# Design review of a minibinder against a MarR-type protein

The target, an HTH marR-type domain-containing protein from Staphylococcaceae: MSTNKNDYEHMLFYFAYKTFITTADEIIEKYGMSRQHHRFLFFINKLPGITIKSLLEILEISKQGSHATLQKLKEQGLIIEKVLETDRRVKKLYSTDKGDQLIAELNKAQDELLQNIYQQVGSDWYDVMEALAKGRPGFDFIKHLKDEKES

The starting design, a 94-residue minibinder: SEEIRRFARRIMFLARQLEHGSVVFVLDEVLEAIANMKVENILELLYLLIKEVKKEIKKAKDPKAKKKLKMVLRVLKEWERAYEELYEELKAEQ

The site spanned two mostly helical stretches of the target. One ran from the acidic Asp25 and Glu29 to Arg35, Gln36, His37 and Arg39. The other comprised the Glu60 to Ser62 loop and the helix carrying Gln64 to Lys72. The binder met them with helices 2 and 4, the loop after helix 2 and the start of helix 3.

All structures and binding outcomes here were computed, and none was checked by experiment. Each trial mutated the running best and was judged against it.

## Helix 4 and the approach to target Gln64

In trial 1, the M71K and W79N mutations together boosted predicted affinity for the target. Both lay in binder helix 4. Met71 had rested against target Glu29, and Lys71 formed a salt bridge with it, giving the carboxylate a complementary charge. Binder Trp79 had lain against target Ala68, which the smaller Asn79 hardly reached. Elsewhere, binder Asn36 gained a hydrogen bond to the backbone of target Glu60, and binder Val23 lost contact with Glu29. The salt bridge was a plausible source of the gain, but neither mutation was tested alone. Both were carried forward.

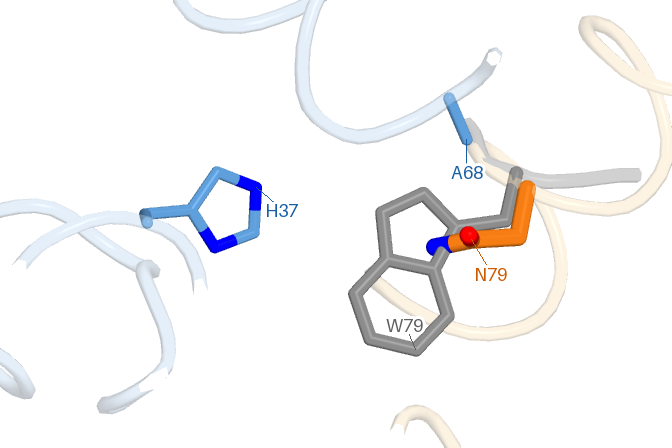
W79N beside target His37 and Ala68, with the old side chain in gray, the new one in orange and the target's residues in blue. Only one of the repeated predictions is pictured each time, with dashes for its possible hydrogen bonds; some don't hold up in repeat predictions, and the text doesn't count them.

In the K38R and Y83F variant of trial 2, predicted recognition of the target was far poorer than in the running best. Lys38, in the binder's loop, had only grazed target Gln64. Tyr83, in helix 4, had hydrogen-bonded to the backbone of target Gln64, Gly65 and Ala68 while leaning on His67 and Ala68. The variant could not be placed reliably on the target. Phenylalanine lacks tyrosine's hydroxyl and arginine is bulkier than lysine, but the loss could not be assigned to either change, and both were dropped.

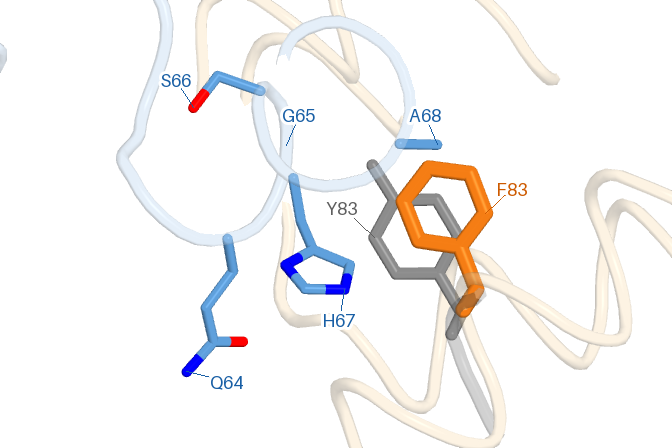
Y83F, with the variant laid onto the earlier design's pose, beside target Gln64 through Ala68.

With I42L in trial 3, the binder was predicted to bind far less tightly. Ile42, in binder helix 3, had made only glancing contact with target Gln64 and Gly65, and the variant had no dependable binding arrangement. Such faint contacts did not explain the loss. Moving the side chain's branch point may have disturbed the binder's own packing, and Ile42 was retained.

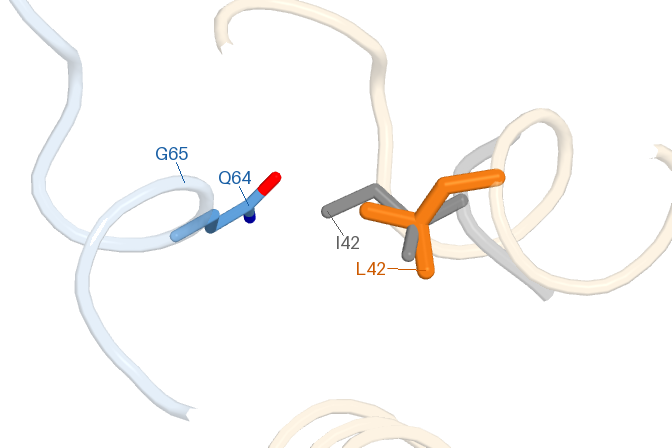
I42L near target Gln64 and Gly65.

## Helix 2, the adjoining loop and binder position 79

The N36D mutation of trial 4 severely compromised predicted affinity. Asn36, in the binder's loop, had hydrogen-bonded to the backbone of target Glu60 and Ser62, whereas the aspartate variant gave no trustworthy complex. Aspartate has nearly the same shape, but its charged side chain cannot donate a hydrogen bond, which probably made it a poor partner for backbone carbonyls. Asn36 stayed.

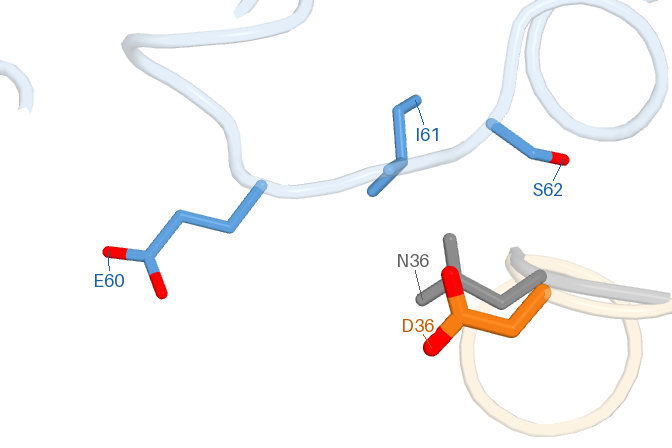
N36D beside target Glu60, Ile61 and Ser62.

In the L31V variant of trial 5, modelled recognition was much poorer than in the running best. Leu31, in binder helix 2, had sat against target Gln36, and with valine the binder's position became uncertain. Valine is shorter and less favorable in a helix, so it may have cost both reach and local stability. It was discarded.

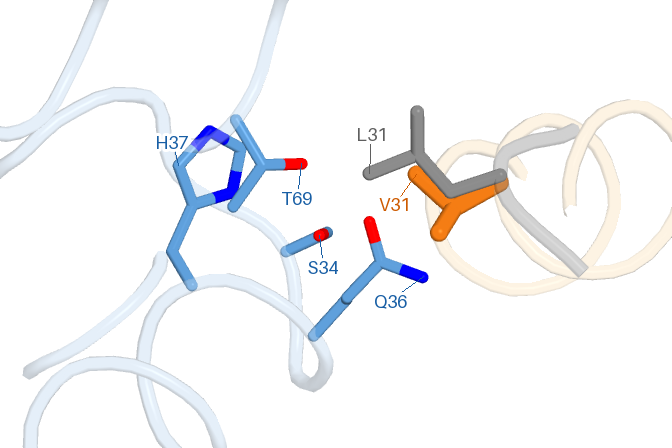
L31V with target Ser34, Gln36, His37 and Thr69.

With F25D in trial 6, the binder was predicted to hold the target more tightly. In the running best, Phe25 of helix 2 had only brushed target Arg35. The new aspartate formed a salt bridge with that arginine, although it also lay near the like charge of the target's own Asp25. The attraction apparently outweighed the repulsion, and F25D was carried forward.

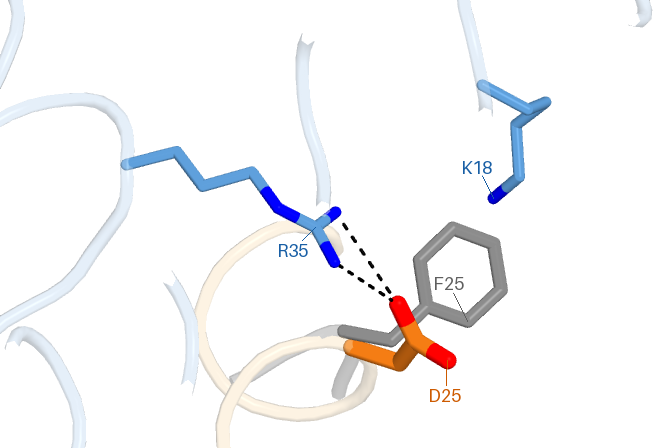
F25D with target Lys18 and Arg35.

The N79K mutation of trial 7 sharply reduced computed affinity. Binder Asn79 had scarcely met target Ala68, and lysine made similarly faint contact with Ala68 and His37. Farther away, binder Val24 lost its contact with target Ile28, and binder Asn36 lost its hydrogen bond to the Glu60 backbone. This suggested that the long, charged side chain shifted the binder without finding a partner of its own. Asn79 was kept.

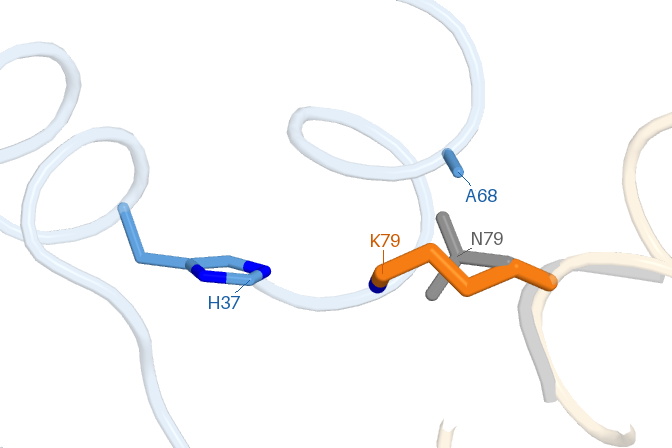
N79K near target His37 and Ala68.

In the K38Y variant of trial 8, predicted recognition fell far below that of the running best. Binder Lys38 had been at the fringe of target Gln64, yet with tyrosine no convincing complex emerged, and lysine was retained. The contacts offered no explanation. Both variants that replaced Lys38 fared badly, so it may have mattered to the loop, and K38R remained a possible cause of the loss in trial 2.

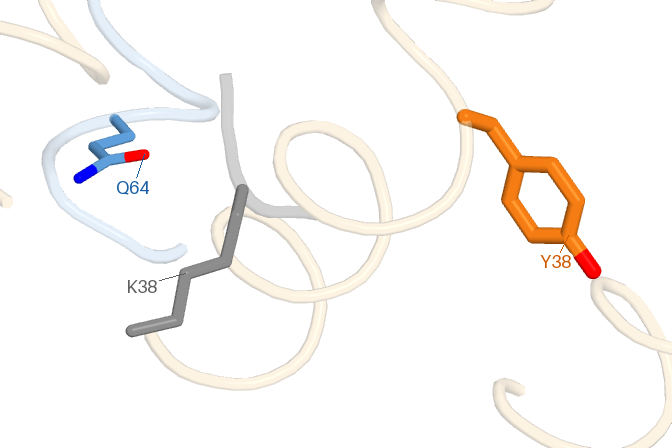
K38Y, with the variant laid onto the earlier design's pose, near target Gln64.

With E32Q and I42F in trial 9, the binder was expected to bind much less tightly. Binder Glu32 had formed a salt bridge with target Arg39, while Ile42 had skimmed target Gln64 and Gly65. The variant's placement was too uncertain to yield contacts. Glutamine removed a complementary charge, and phenylalanine added bulk where even leucine had been poorly tolerated. Either could have been responsible, and neither was kept.

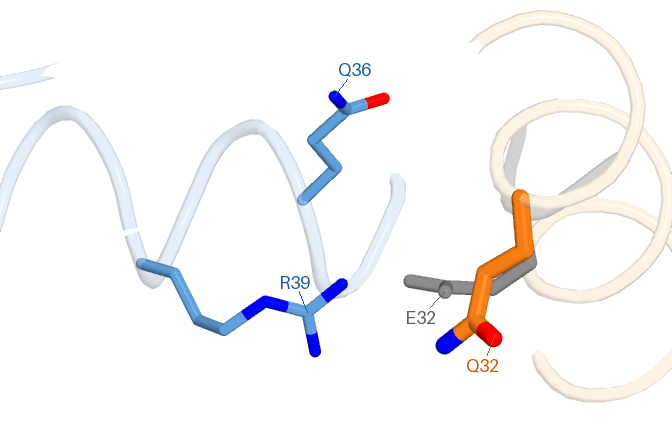
E32Q beside target Gln36 and Arg39.

The A35Q mutation of trial 10 left predicted affinity about the same. Like alanine, glutamine at this end of binder helix 2 lay against target Ile61 and hydrogen-bonded through its backbone to Ser62. Those bonds did not involve the binder's side chain, which likely explained the tolerance. The running best kept Ala35.

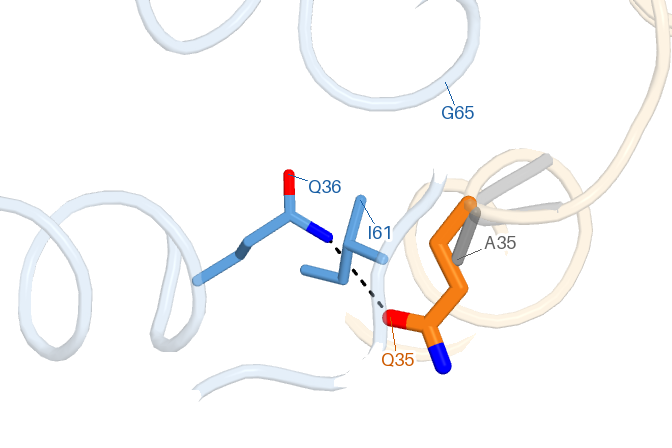
A35Q with target Gln36, Ile61 and Gly65.

In the D25F and M37H variant of trial 11, computed recognition was far poorer than in the running best. The binder's restored Phe25 rested on target Arg35 but gave up the salt bridge. His37 in the binder's loop, like methionine before it, made only marginal contact with target Ser62, Gln64 and Gly65. A penalty for losing the charge pair agreed with trial 6, though M37H may have added to it. Both mutations were dropped.

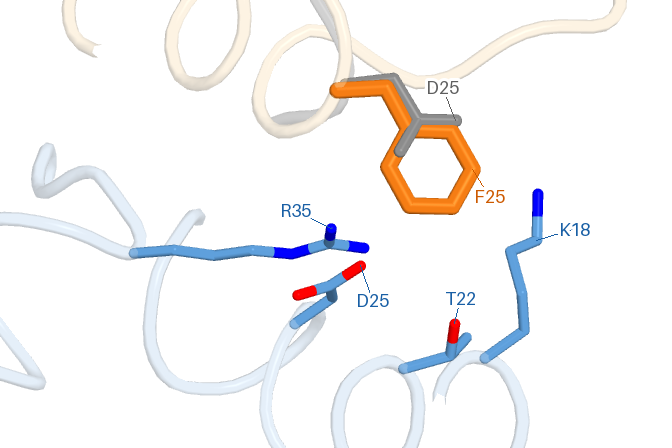
D25F with target Lys18, Thr22, Asp25 and Arg35.

## The patch around target Ser34, Gln36 and His37

With L31Y in trial 12, the binder was modelled as binding more tightly. Binder Leu31 had engaged target Gln36, and tyrosine extended that contact to Ser34 and His37. A broad ring with a polar tip probably suited this polar patch by covering more of it than leucine could. L31Y joined the running best.

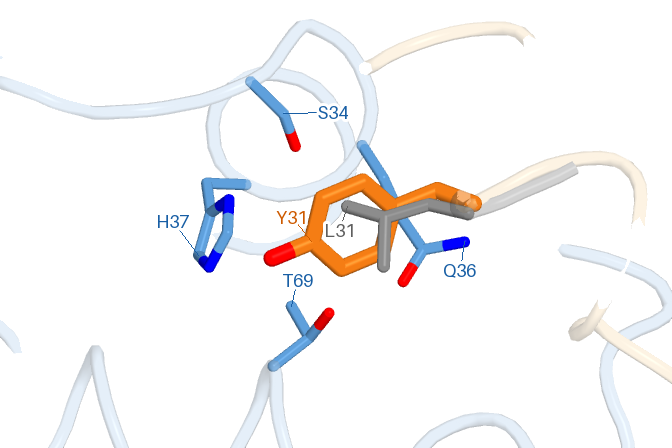
L31Y with target Ser34, Gln36, His37 and Thr69.

The Y31T mutation of trial 13 compromised predicted affinity. Binder Thr31 stayed against target Ser34 and Gln36 and added a hydrogen bond to Ser34, but it lost tyrosine's contact with His37. The new bond seemingly did not repay the smaller footprint, so Tyr31 remained.

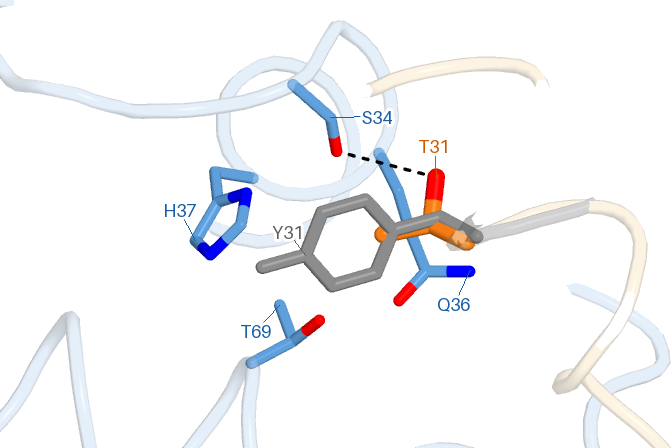
Y31T with target Ser34, Gln36, His37 and Thr69.

In the Y31Q and L86F variant of trial 14, predicted recognition was much poorer than in the running best. Binder Gln31 kept contact with target Gln36 but let go of Ser34 and His37. In helix 4, Phe86 met target Gln64 and His67 as leucine had, and binder Val23 regained contact with target Glu29. The visible loss was at position 31, although this trial alone could not divide the effect between the mutations. Neither was kept.

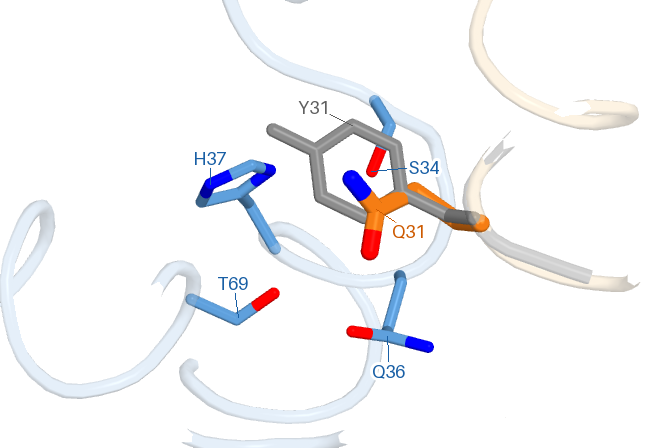
Y31Q in the double variant, with target Ser34, Gln36, His37 and Thr69.

With Y31Q alone in trial 15, the binder was predicted to bind less tightly. Glutamine again engaged only target Gln36, supporting the inference that tyrosine's wider coverage mattered, and Tyr31 stayed. The drop was smaller than in trial 14, which suggested that L86F had carried its own cost there, for a reason its unchanged partners did not reveal.

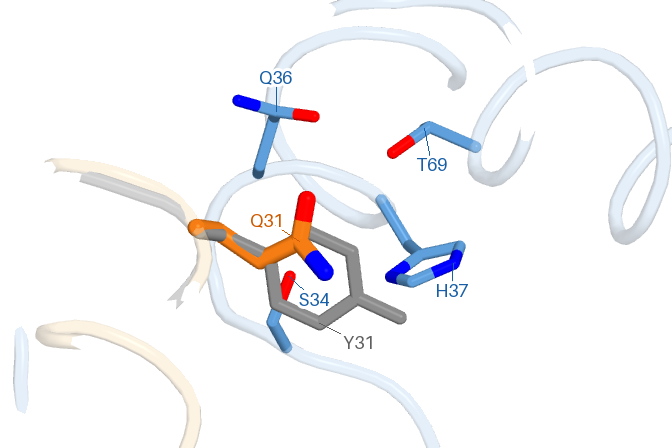
Y31Q as a single mutation, with target Ser34, Gln36, His37 and Thr69.

## The target helix around His67 and Ala68

The I34W and A82Y mutations of trial 16 together spared predicted affinity, leaving it about level. At position 34 in binder helix 2, tryptophan grazed target Gly65 just as isoleucine had. Binder Tyr82 preserved alanine's backbone hydrogen bond to target His67 and its contact with Ala68. It also reached target Gln71, Lys72 and Glu75, hydrogen-bonding to the last. Binder Arg81 gained a salt bridge with Glu75, while binder Asp28 lost its bridge to target Arg39. Gains and losses may have cancelled, and the running best was unchanged.

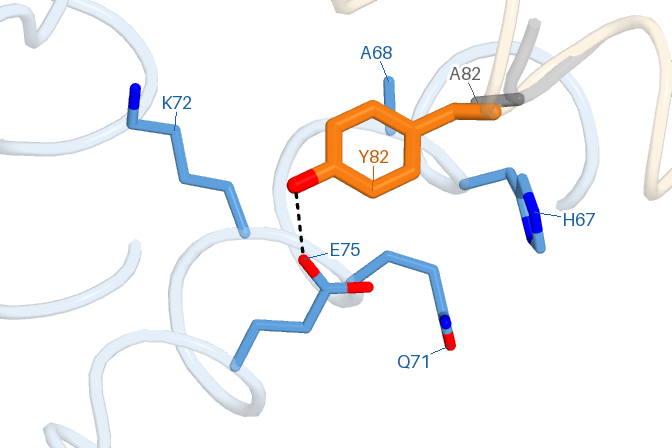
A82Y with target His67, Ala68, Gln71, Lys72 and Glu75.

In the I34Q and Y83N variant of trial 17, modelled recognition was roughly equal to that of the running best. Binder Gln34 lightly touched target Ala68 as well as Gly65. Asn83 gave up tyrosine's close contacts and hydrogen bonds to the target backbone, and only skirted Gln64 and Ala68. Elsewhere, binder Val23 met target Glu29, binder Val75 met target Gly32, and the backbone of binder Tyr31 hydrogen-bonded to target Gln36. Binder Asp28 again lost its bridge to Arg39. The new contacts may have compensated, so Tyr83's hydrogen bonds appeared dispensable in this setting. The pair was not carried forward.

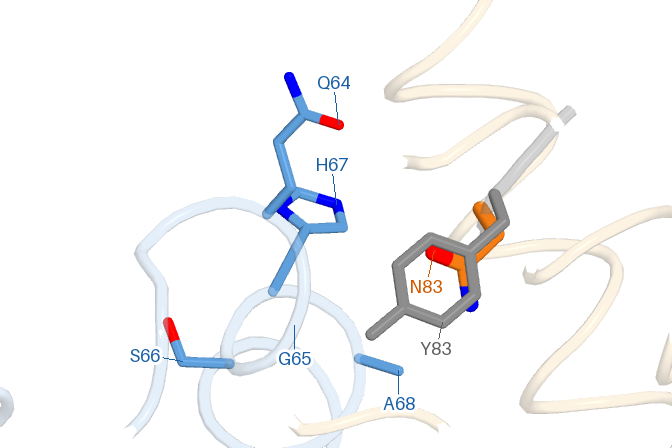
Y83N beside target Gln64 through Ala68.

## The whole interface

The best design overall came from trial 12. It carried F25D, L31Y, M71K and W79N, and its predicted binding was far better than that of the starting design.

Its sequence: SEEIRRFARRIMFLARQLEHGSVVDVLDEVYEAIANMKVENILELLYLLIKEVKKEIKKAKDPKAKKKLKKVLRVLKENERAYEELYEELKAEQ

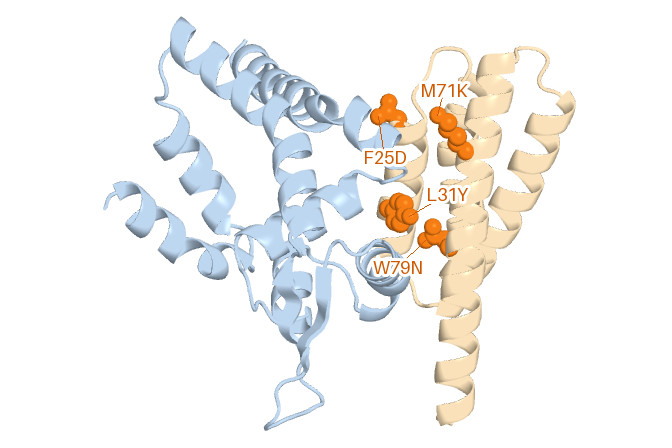
The final complex, with the target in pale blue, the binder in pale orange and the side chains that differ from the start as orange spheres.

The predictions favored a binder that complemented the target's charges. Acidic side chains at binder positions 25, 28 and 32 faced target Arg35 and Arg39, while binder Lys71 paired with target Glu29 and binder Glu78 with target Lys72. Among these, only the binder's Asp25 was supported by a single mutation. The predictions also favored tyrosine at position 31, covering target Ser34, Gln36 and His37, and a neutral hydrogen-bond donor at position 36 for the target's loop backbone. Binder Val24, Ala35, Val39, Ala82, Tyr83 and Leu86 completed the interface through close packing and hydrogen bonds involving the backbone.

Position 35 accepted glutamine, and positions 34, 82 and 83 accepted certain paired mutations, all without a predicted gain. The predictions disfavored smaller residues at 31, aspartate at 36, phenylalanine at 25, lysine at 79 and probably phenylalanine at 86. They also favored leaving binder Lys38 and Ile42 alone, since every variant that changed either fared far worse, despite how little those residues touched the target.